Varying an antibody interface against a DUF2783 protein

The starting design was an antibody Fv that sat across a mostly helical face of its target, a DUF2783 domain-containing protein from Alphaproteobacteria. The heavy chain (HC) supplied most of the contact, with the light chain (LC) alongside. All structures and all shifts in binding described here were computed, and none was checked by experiment.

Target sequence: MTNLNTRLLQAHAAGDTKSISALYEEAADAATDDDAAGFFLTHAYVHALEAGLPSVEQLRDRLIKMGRDVPQG

Starting design: VH: QVQLVQSGAEVKKPGSSVKVSCKASGGTFRYVMISWVRQAPGQGLEYLGEVLSISHITNYNKKFKGRVTITADKSTSTAYMELSSLRSEDTAVYYCARVDILDSNGLRELDYWGQGTMVTVSS VL: DVVMTQSPLSLPVTLGQPASISCRSSQSLLYLLDLNGLNWFQQRPGQSPRRLIYKASNRSSGVPDRFSGSGSGTDFTLKISRVEAEDVGVYYCMQGLHTPPTFGQGTKLEIK

Co-folded model of the target and the binder:
Amino acid sequence: MTNLNTRLLQAHAAGDTKSISALYEEAADAATDDDAAGFFLTHAYVHALEAGLPSVEQLRDRLIKMGRDVPQG
Amino acid sequence: QVQLVQSGAEVKKPGSSVKVSCKASGGTFRYVMISWVRQAPGQGLEYLGEVLSISHITNYNKKFKGRVTITADKSTSTAYMELSSLRSEDTAVYYCARVDILDSNGLRELDYWGQGTMVTVSS
Amino acid sequence: DVVMTQSPLSLPVTLGQPASISCRSSQSLLYLLDLNGLNWFQQRPGQSPRRLIYKASNRSSGVPDRFSGSGSGTDFTLKISRVEAEDVGVYYCMQGLHTPPTFGQGTKLEIK
């Protein structure tokens, strides 16, 4: 978590949107609590969506599998 | 300027349900979560759950054991919180508040709040 | 759940004098190296809460500079350098890092 936190701070400072989304996905993977994982994954998804990244659909699928998004919104 | 306007006060009987609305205006409804927080008379503040404005992605406080359902309607910029199987201890003011996901750095910061909705549960 | 403990719970203050409110978290709120997931809210009588401070020390837009926040990790302080009549109300800290987010008990500020 400490190394991930430093990298995420650096990505935010640089405005590196692709890295921000990827690092929130890493944070979700590292979370030990499903609610925290879902929250971080939502951040990854929103940053990807805002930036138009190709990962949007993969992130949405992950959220659906966690029971957090309604298919066909 | 962002505004969150909630539906009016409600008086309910034990065992029934209540649904409170929260309409956003004056800013973006995109890329925000709408959180619900309640305040019982003379008590502190308690988080109930939240929903992402542009979809049905939700998180709930497990304390409520599936009694709470939170939804969003992006076409009307409105979030809803429904609490079922009401008990007298559910008497509280219910607030909506928002999290700006792009500016929050993964934190819940609740930058704007609705005016609150008093829900009274009595026999 | 993370427990947030405020001190004092009642704070009578003379107009123009400073006020200080303490908030302690049962778990560290340190995040992203030097950020802290700690917020301060003001609830004036009959009103909804208003965010004053986020990330421990950042003032929200429109908040007077007599309000300042400090602290890191588990111990945080809200200071009002010169209390004005409009500052009457209840002040809450809230941690937004851990799930679920949790609030302190509140500190009622009154003018003497």
């Amino acid at each position: 978590m400490t190394n991930l936190n430093t990298r995420l701070l650096q990505a935010h400072a640089a405005g590196d949107t692709k890295s921000i989304s990827a690092l929130y996905e890493e944070a979700a993977d590292a979370a030990t609590d499903d609610d925290a994982a879902g929250f971080f994954l939502t951040h990854a998804y929103v940053h990807a969506l805002e930036a138009g990244l190709p990962s949007v659909e993969q992130l949405r699928d992950r959220l659906i599998k966690m029971g957090r998004d309604v298919p066909q919104g | 300027q962002v505004q969150l306007v909630q539906s009016g006060a409600e008086v309910k009987k034990p065992g029934s349900s209540v649904k409170v609305s929260c309409k956003a205006s004056g800013g973006t409804f995109r890329y925000v979560m709408i959180s619900w927080v309640r305040q019982a008379p003379g008590q502190g503040l308690e988080y109930l759950g939240e929903v992402l404005s542009i979809s049905h992605i939700t998180n709930y406080n497990k304390k409520f054991k599936g009694r709470v359902t939170i939804t969003a309607d992006k076409s009307t910029s409105t979030a809803y919180m429904e609490l079922s199987s009401l008990r007298s201890e559910d008497t509280a003011v219910y607030y909506c508040a928002r999290v700006d996901i792009l500016d929050s750095n993964g934190l819940r910061e609740l930058d704007y709040w609705g005016q609150g909705t008093m829900v009274t549960v009595s026999s | 759940d993370v427990v947030m403990t405020q001190s004092p719970l009642s704070l009578p203050v003379t107009l123009g004098q400073p006020a200080s409110i303490s908030c302690r978290s049962s778990q560290s709120l340190l995040y992203l190296l030097d950020l802290n997931g700690l917020n301060w809210f003001q609830q004036r009588p009959g009103q909804s809460p208003r965010r004053l401070i986020y990330k421990a020390s950042n003032r929200s837009s429109g908040v007077p500079d007599r309000f300042s926040g400090s602290g890191s990790g588990t111990d945080f302080t809200l200071k009002i350098s010169r209390v004005e009549a409009e500052d009457v109300g209840v002040y809450y800290c809230m941690q937004g890092l851990h799930t679920p987010p949790t609030f302190g008990q509140g500190t009622k500020l009154e003018i003497k």

Numbering is sequential along each chain, and antibody residues always carry HC or LC, so unprefixed residues are the target's. HC Y31, HC L52, HC I101 and HC L102 gathered around V46 on a target helix, while CDR-H2 also followed the loop from R68 to V70. LC L32 and LC L33 lay against the helix bearing N5, L8 and L9. Each mutant was built on the best design so far, the incumbent, and compared with it.

The first mutant, HC Y31F/LC L32W, was predicted to be neutral. Phenylalanine in CDR-H1 covered V46, L49 and E50 just as tyrosine had, suggesting that the hydroxyl mattered little. In CDR-L1, tryptophan kept N5 and L8 but exchanged L9 for the aromatic Y24 and F40. That wider reach brought the pair no net advantage, and the starting design stayed.

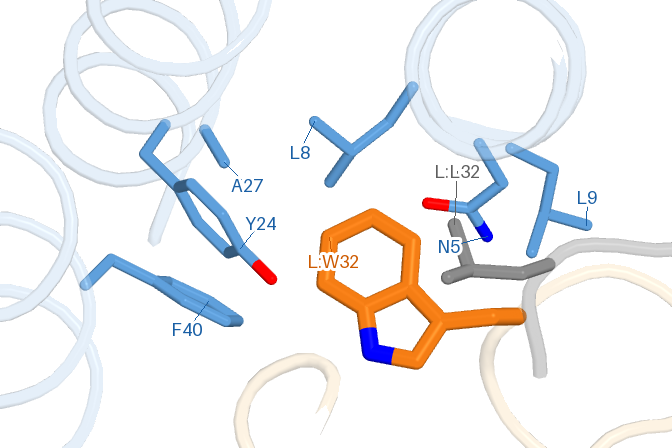
LC L32W is shown with the old side chain in gray, the new one in orange, and target residues including N5, L8, Y24 and F40 in blue. Only one of the repeated predictions is pictured each time, with dashes for its possible hydrogen bonds; a bond that most other predictions lack is treated as absent in the text.

HC I101N, in CDR-H3, was predicted to be deleterious. The isoleucine had rested against H43 and V46. The mutant could not be placed reliably, so its contacts are unknown, but a polar amide would plausibly be a poor substitute for a branched hydrocarbon beside a valine.

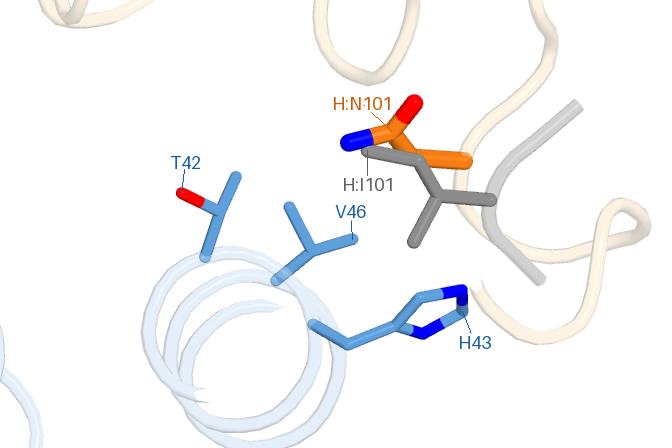
HC I101N is shown beside target T42, H43 and V46.

Next door, HC L102Y also drew a deleterious prediction. Leucine had fitted against V46, H47 and E50, and no trustworthy bound structure emerged with tyrosine. Its long, rigid ring may have been too much for a space that suited leucine.

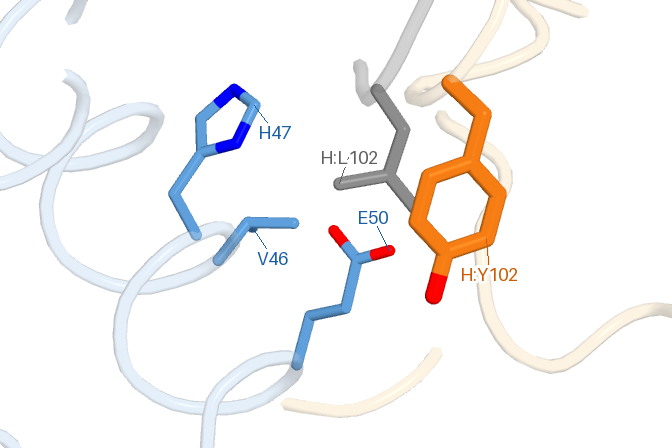
HC L102Y appears with target V46, H47 and E50.

HC N59D/HC L102T was predicted to be deleterious as well. HC N59 in CDR-H2 had hydrogen-bonded to R68, and although aspartate can pair with arginine, the mutant's placement was too uncertain to tell whether it did. Threonine is shorter and more polar than leucine and may have covered V46, H47 and E50 less well. That would fit a preference for leucine's size and shape, though either mutation could have been responsible.

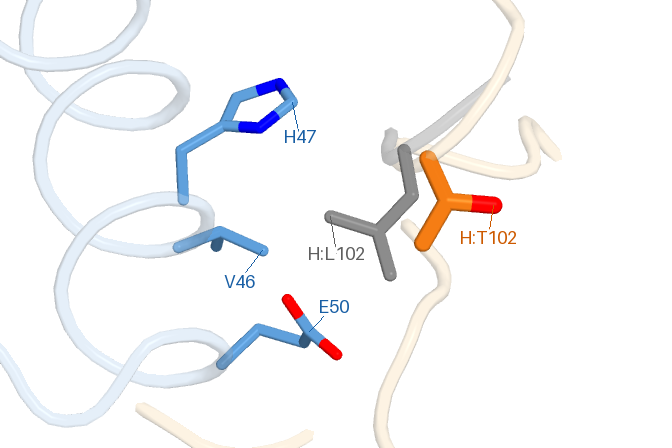
HC L102T is laid onto the earlier design's pose, near target V46, H47 and E50.

For HC R108V in CDR-H3, the prediction was neutral. Valine leaned on F39 as arginine had, and HC M33 picked up a contact with T42. The target's ring seemed to need only some hydrocarbon at this position, whether from a valine or from the stem of an arginine.

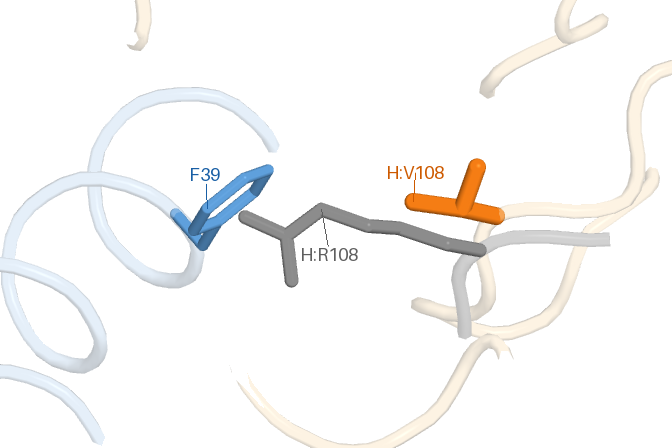
HC R108V is shown next to target F39.

HC Y31M was likewise predicted to be neutral. The flexible methionine met the same V46, L49 and E50 as tyrosine. Together with the earlier phenylalanine, this suggested that covering the patch mattered more than having an aromatic ring.

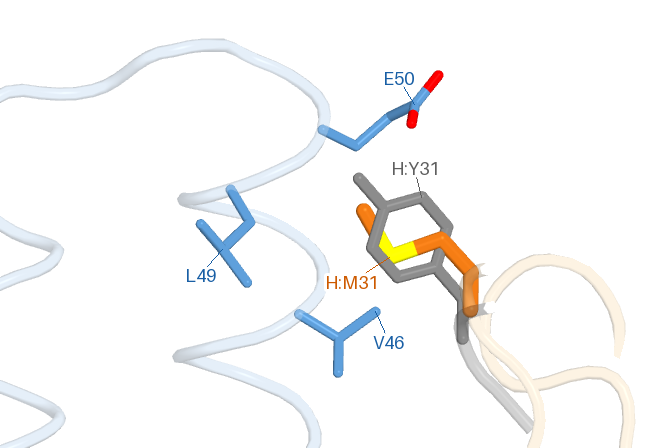
HC Y31M appears alongside target V46, L49 and E50.

HC D103L came out neutral in the predictions too. Neither aspartate nor leucine made lasting contact with the target from this CDR-H3 position, so the added hydrophobic surface presumably had nothing to bury itself against. The starting design was still the incumbent.

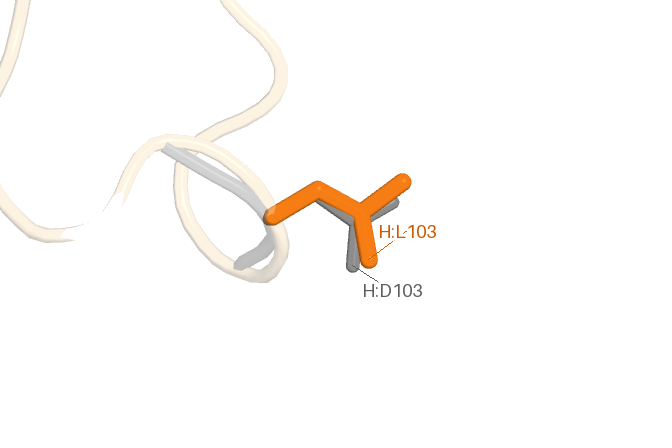
HC D103L is shown with no target residue close enough to draw.

LC T99F, in CDR-L3, was predicted to be beneficial and was carried forward. Threonine had touched D35, whereas phenylalanine had no consistent partner in this model, so the local contacts did not explain the gain. CDR-H2 did rearrange its contacts: HC L52 traded V46 for F39, HC I54 reached Y45, and HC S55 formed a hydrogen bond to T42, while HC N59 lost its bond to R68. The larger side chain may have acted indirectly, by changing how the Fv was seated.

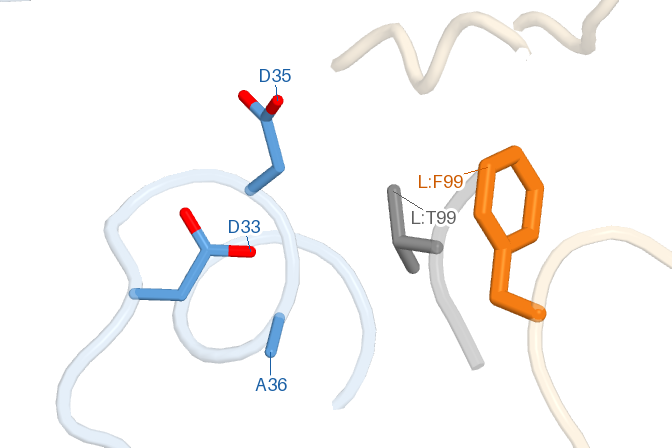
LC T99F is shown with target D33, D35 and A36.

HC E50M/HC S55L was predicted to be strongly deleterious. In the incumbent's CDR-H2, HC E50 had only grazed F39, while HC S55 nestled against T42 and L63 and hydrogen-bonded to T42. The mutant gave no dependable bound arrangement. Leucine cannot make serine's side-chain hydrogen bond and might have crowded the helix, but its effect could not be separated from that of removing the glutamate.

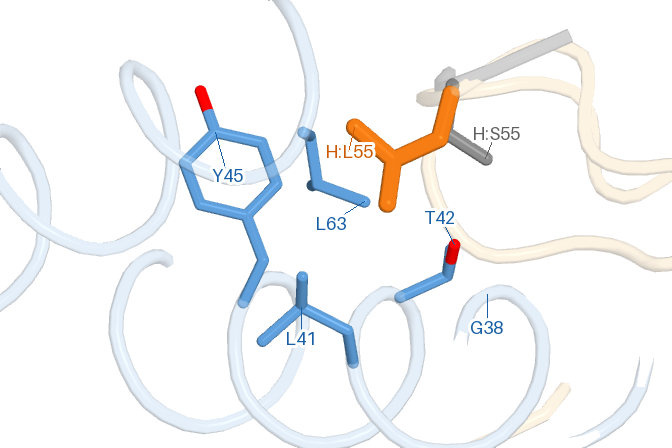
HC S55L is laid onto the earlier design's pose, among target G38, L41, T42, Y45 and L63.

LC Y31R was predicted to be beneficial, and this mutant became the incumbent. The CDR-L1 tyrosine had only brushed N5 and L8, whereas arginine settled against F40. Arginine's long stem and flat, charged tip both suit an aromatic face, which may have helped, although simply removing a poorly placed tyrosine was another possible reason. Elsewhere, HC S55 lost touch with L63.

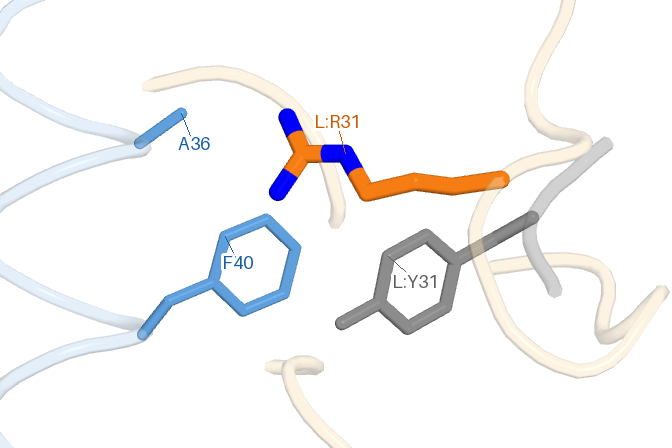
LC Y31R appears near target A36 and F40, with the old binder laid onto the new pose.

The combination HC N105G/LC R31Y was predicted to be deleterious. In CDR-H3, asparagine's hydrogen bond to H12 gave way to a glancing contact between glycine and Y24. The restored tyrosine gave up F40 and scarcely reached N5, and a new hydrogen bond from HC Y31 to target E50 did not compensate. The result agreed with the previous preference for arginine over tyrosine, leaving the glycine's own effect unresolved.

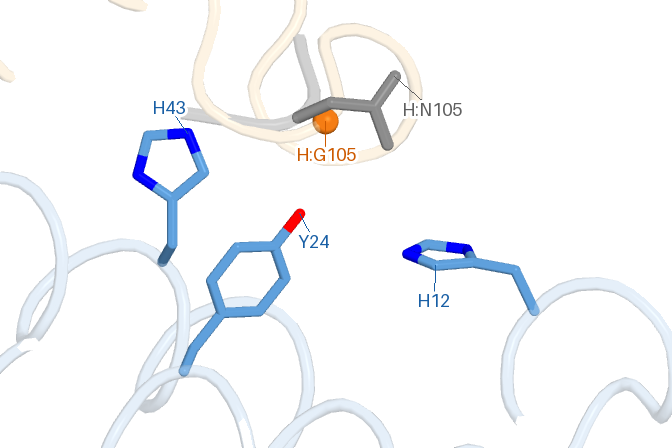
HC N105G is shown with target H12, Y24 and H43.

A deleterious prediction also followed for LC D34E/LC F99N. Glutamate in CDR-L1 stayed at the fringe of N5, like the aspartate before it. LC F99 lay against D35 in the incumbent's model, and asparagine kept that contact while adding a hydrogen bond. HC Y31 gained L49 and HC N59 bonded to R68 again, but HC L52 lost T42. These contacts did not readily explain the decline. One possibility is that the new hydrogen bonds merely replaced bonds to water, while phenylalanine's bulk was missed.

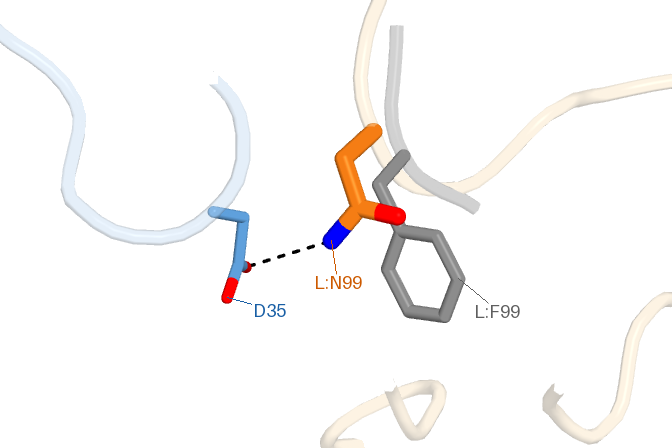
LC F99N is shown beside target D35.

HC V32S/LC D34F was predicted to be neutral and was not kept. Neither valine nor serine at the CDR-H1 position engaged the target consistently. Phenylalanine turned aspartate's faint contact with N5 into packing against N5 and L9, yet the extra coverage did not improve the pair overall.

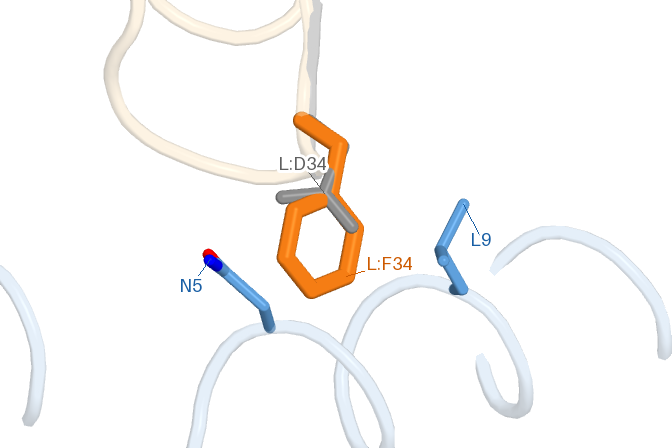
LC D34F appears with target N5 and L9.

HC V99F/LC L33M was predicted to be beneficial, and both mutations were retained. At the base of CDR-H3, valine had made no stable contact, but phenylalanine reached F39, bringing two aromatic side chains together. Methionine preserved the leucine's packing with L8 and L9 and its backbone hydrogen bond to N5, and extended to H12. HC Y31 gained L49, while HC L52 lost T42 and LC L32 lost N5. Both longer side chains plausibly filled open space, though neither was tested alone.

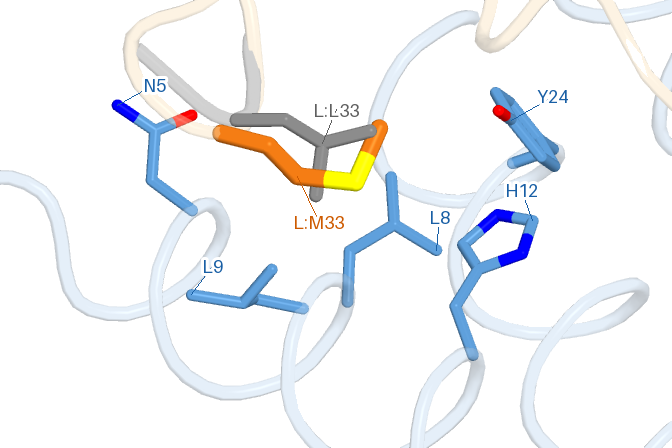
LC L33M is shown among target N5, L8, L9, H12 and Y24.

For HC T58A/LC R31G the prediction was again beneficial, making it the incumbent. Alanine in CDR-H2 kept threonine's main-chain hydrogen bond to the backbone of R68, an interaction that needs no side-chain hydroxyl. Glycine surrendered arginine's contact with F40 and only skimmed N5, while neighboring LC L32 gained A27. Arginine was therefore dispensable in this setting. Glycine may have let CDR-L1 settle differently, but the alanine could also have contributed.

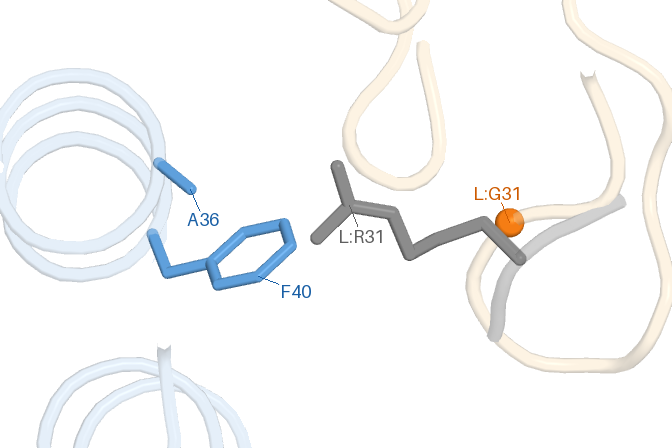
LC R31G is shown near target A36 and F40.

That mutant was the best of the series, with predicted binding far better than that of the starting design and a confidently modelled interface. Relative to the start, it carried HC T58A/HC V99F and LC Y31G/LC L33M/LC T99F.

Final design: VH: QVQLVQSGAEVKKPGSSVKVSCKASGGTFRYVMISWVRQAPGQGLEYLGEVLSISHIANYNKKFKGRVTITADKSTSTAYMELSSLRSEDTAVYYCARFDILDSNGLRELDYWGQGTMVTVSS VL: DVVMTQSPLSLPVTLGQPASISCRSSQSLLGLMDLNGLNWFQQRPGQSPRRLIYKASNRSSGVPDRFSGSGSGTDFTLKISRVEAEDVGVYYCMQGLHFPPTFGQGTKLEIK

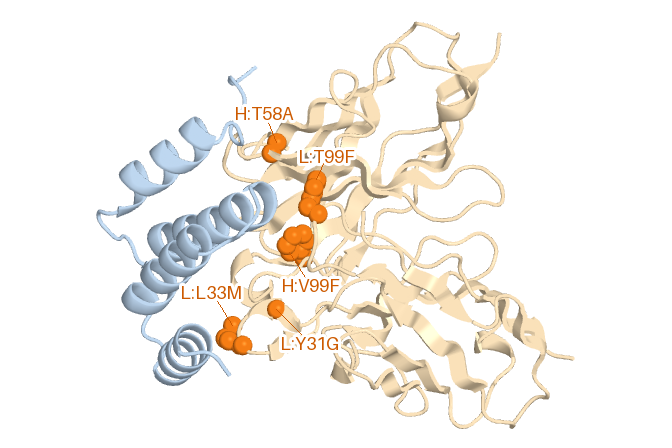
The whole final complex is shown with the target in pale blue, the binder in pale orange and the side chains that differ from the start as orange spheres.

Overall, the predictions favored a binder that covered the target helix from F39 to E50 with well-fitted hydrophobic side chains. HC I101 and HC L102 sat at the center, around V46, and no tested replacement was tolerated in the mutants that carried it. HC position 31 accepted tyrosine, phenylalanine or methionine. In the final model F39 was met by HC M33, HC F99 and HC R108, where valine had earlier served about as well. Hydrogen bonds framed this packing, from HC S104 and the HC G106 backbone to H43, from HC N59 to D35, and between the backbones of HC A58 and R68.

On the light chain, the predictions favored phenylalanine at LC position 99 near D35, and arginine over tyrosine at LC position 31, with glycine there in the best combination. That combination placed LC L32 against L8, Y24, A27 and F40, and LC M33 along L8, L9 and H12. The predictions argued against asparagine at HC position 101, tyrosine at HC position 102, and replacing HC E50 and HC S55 together with hydrophobic residues. They offered no reward for a hydrophobic side chain at HC position 103, and extra contacts or hydrogen bonds did not by themselves ensure better predicted binding.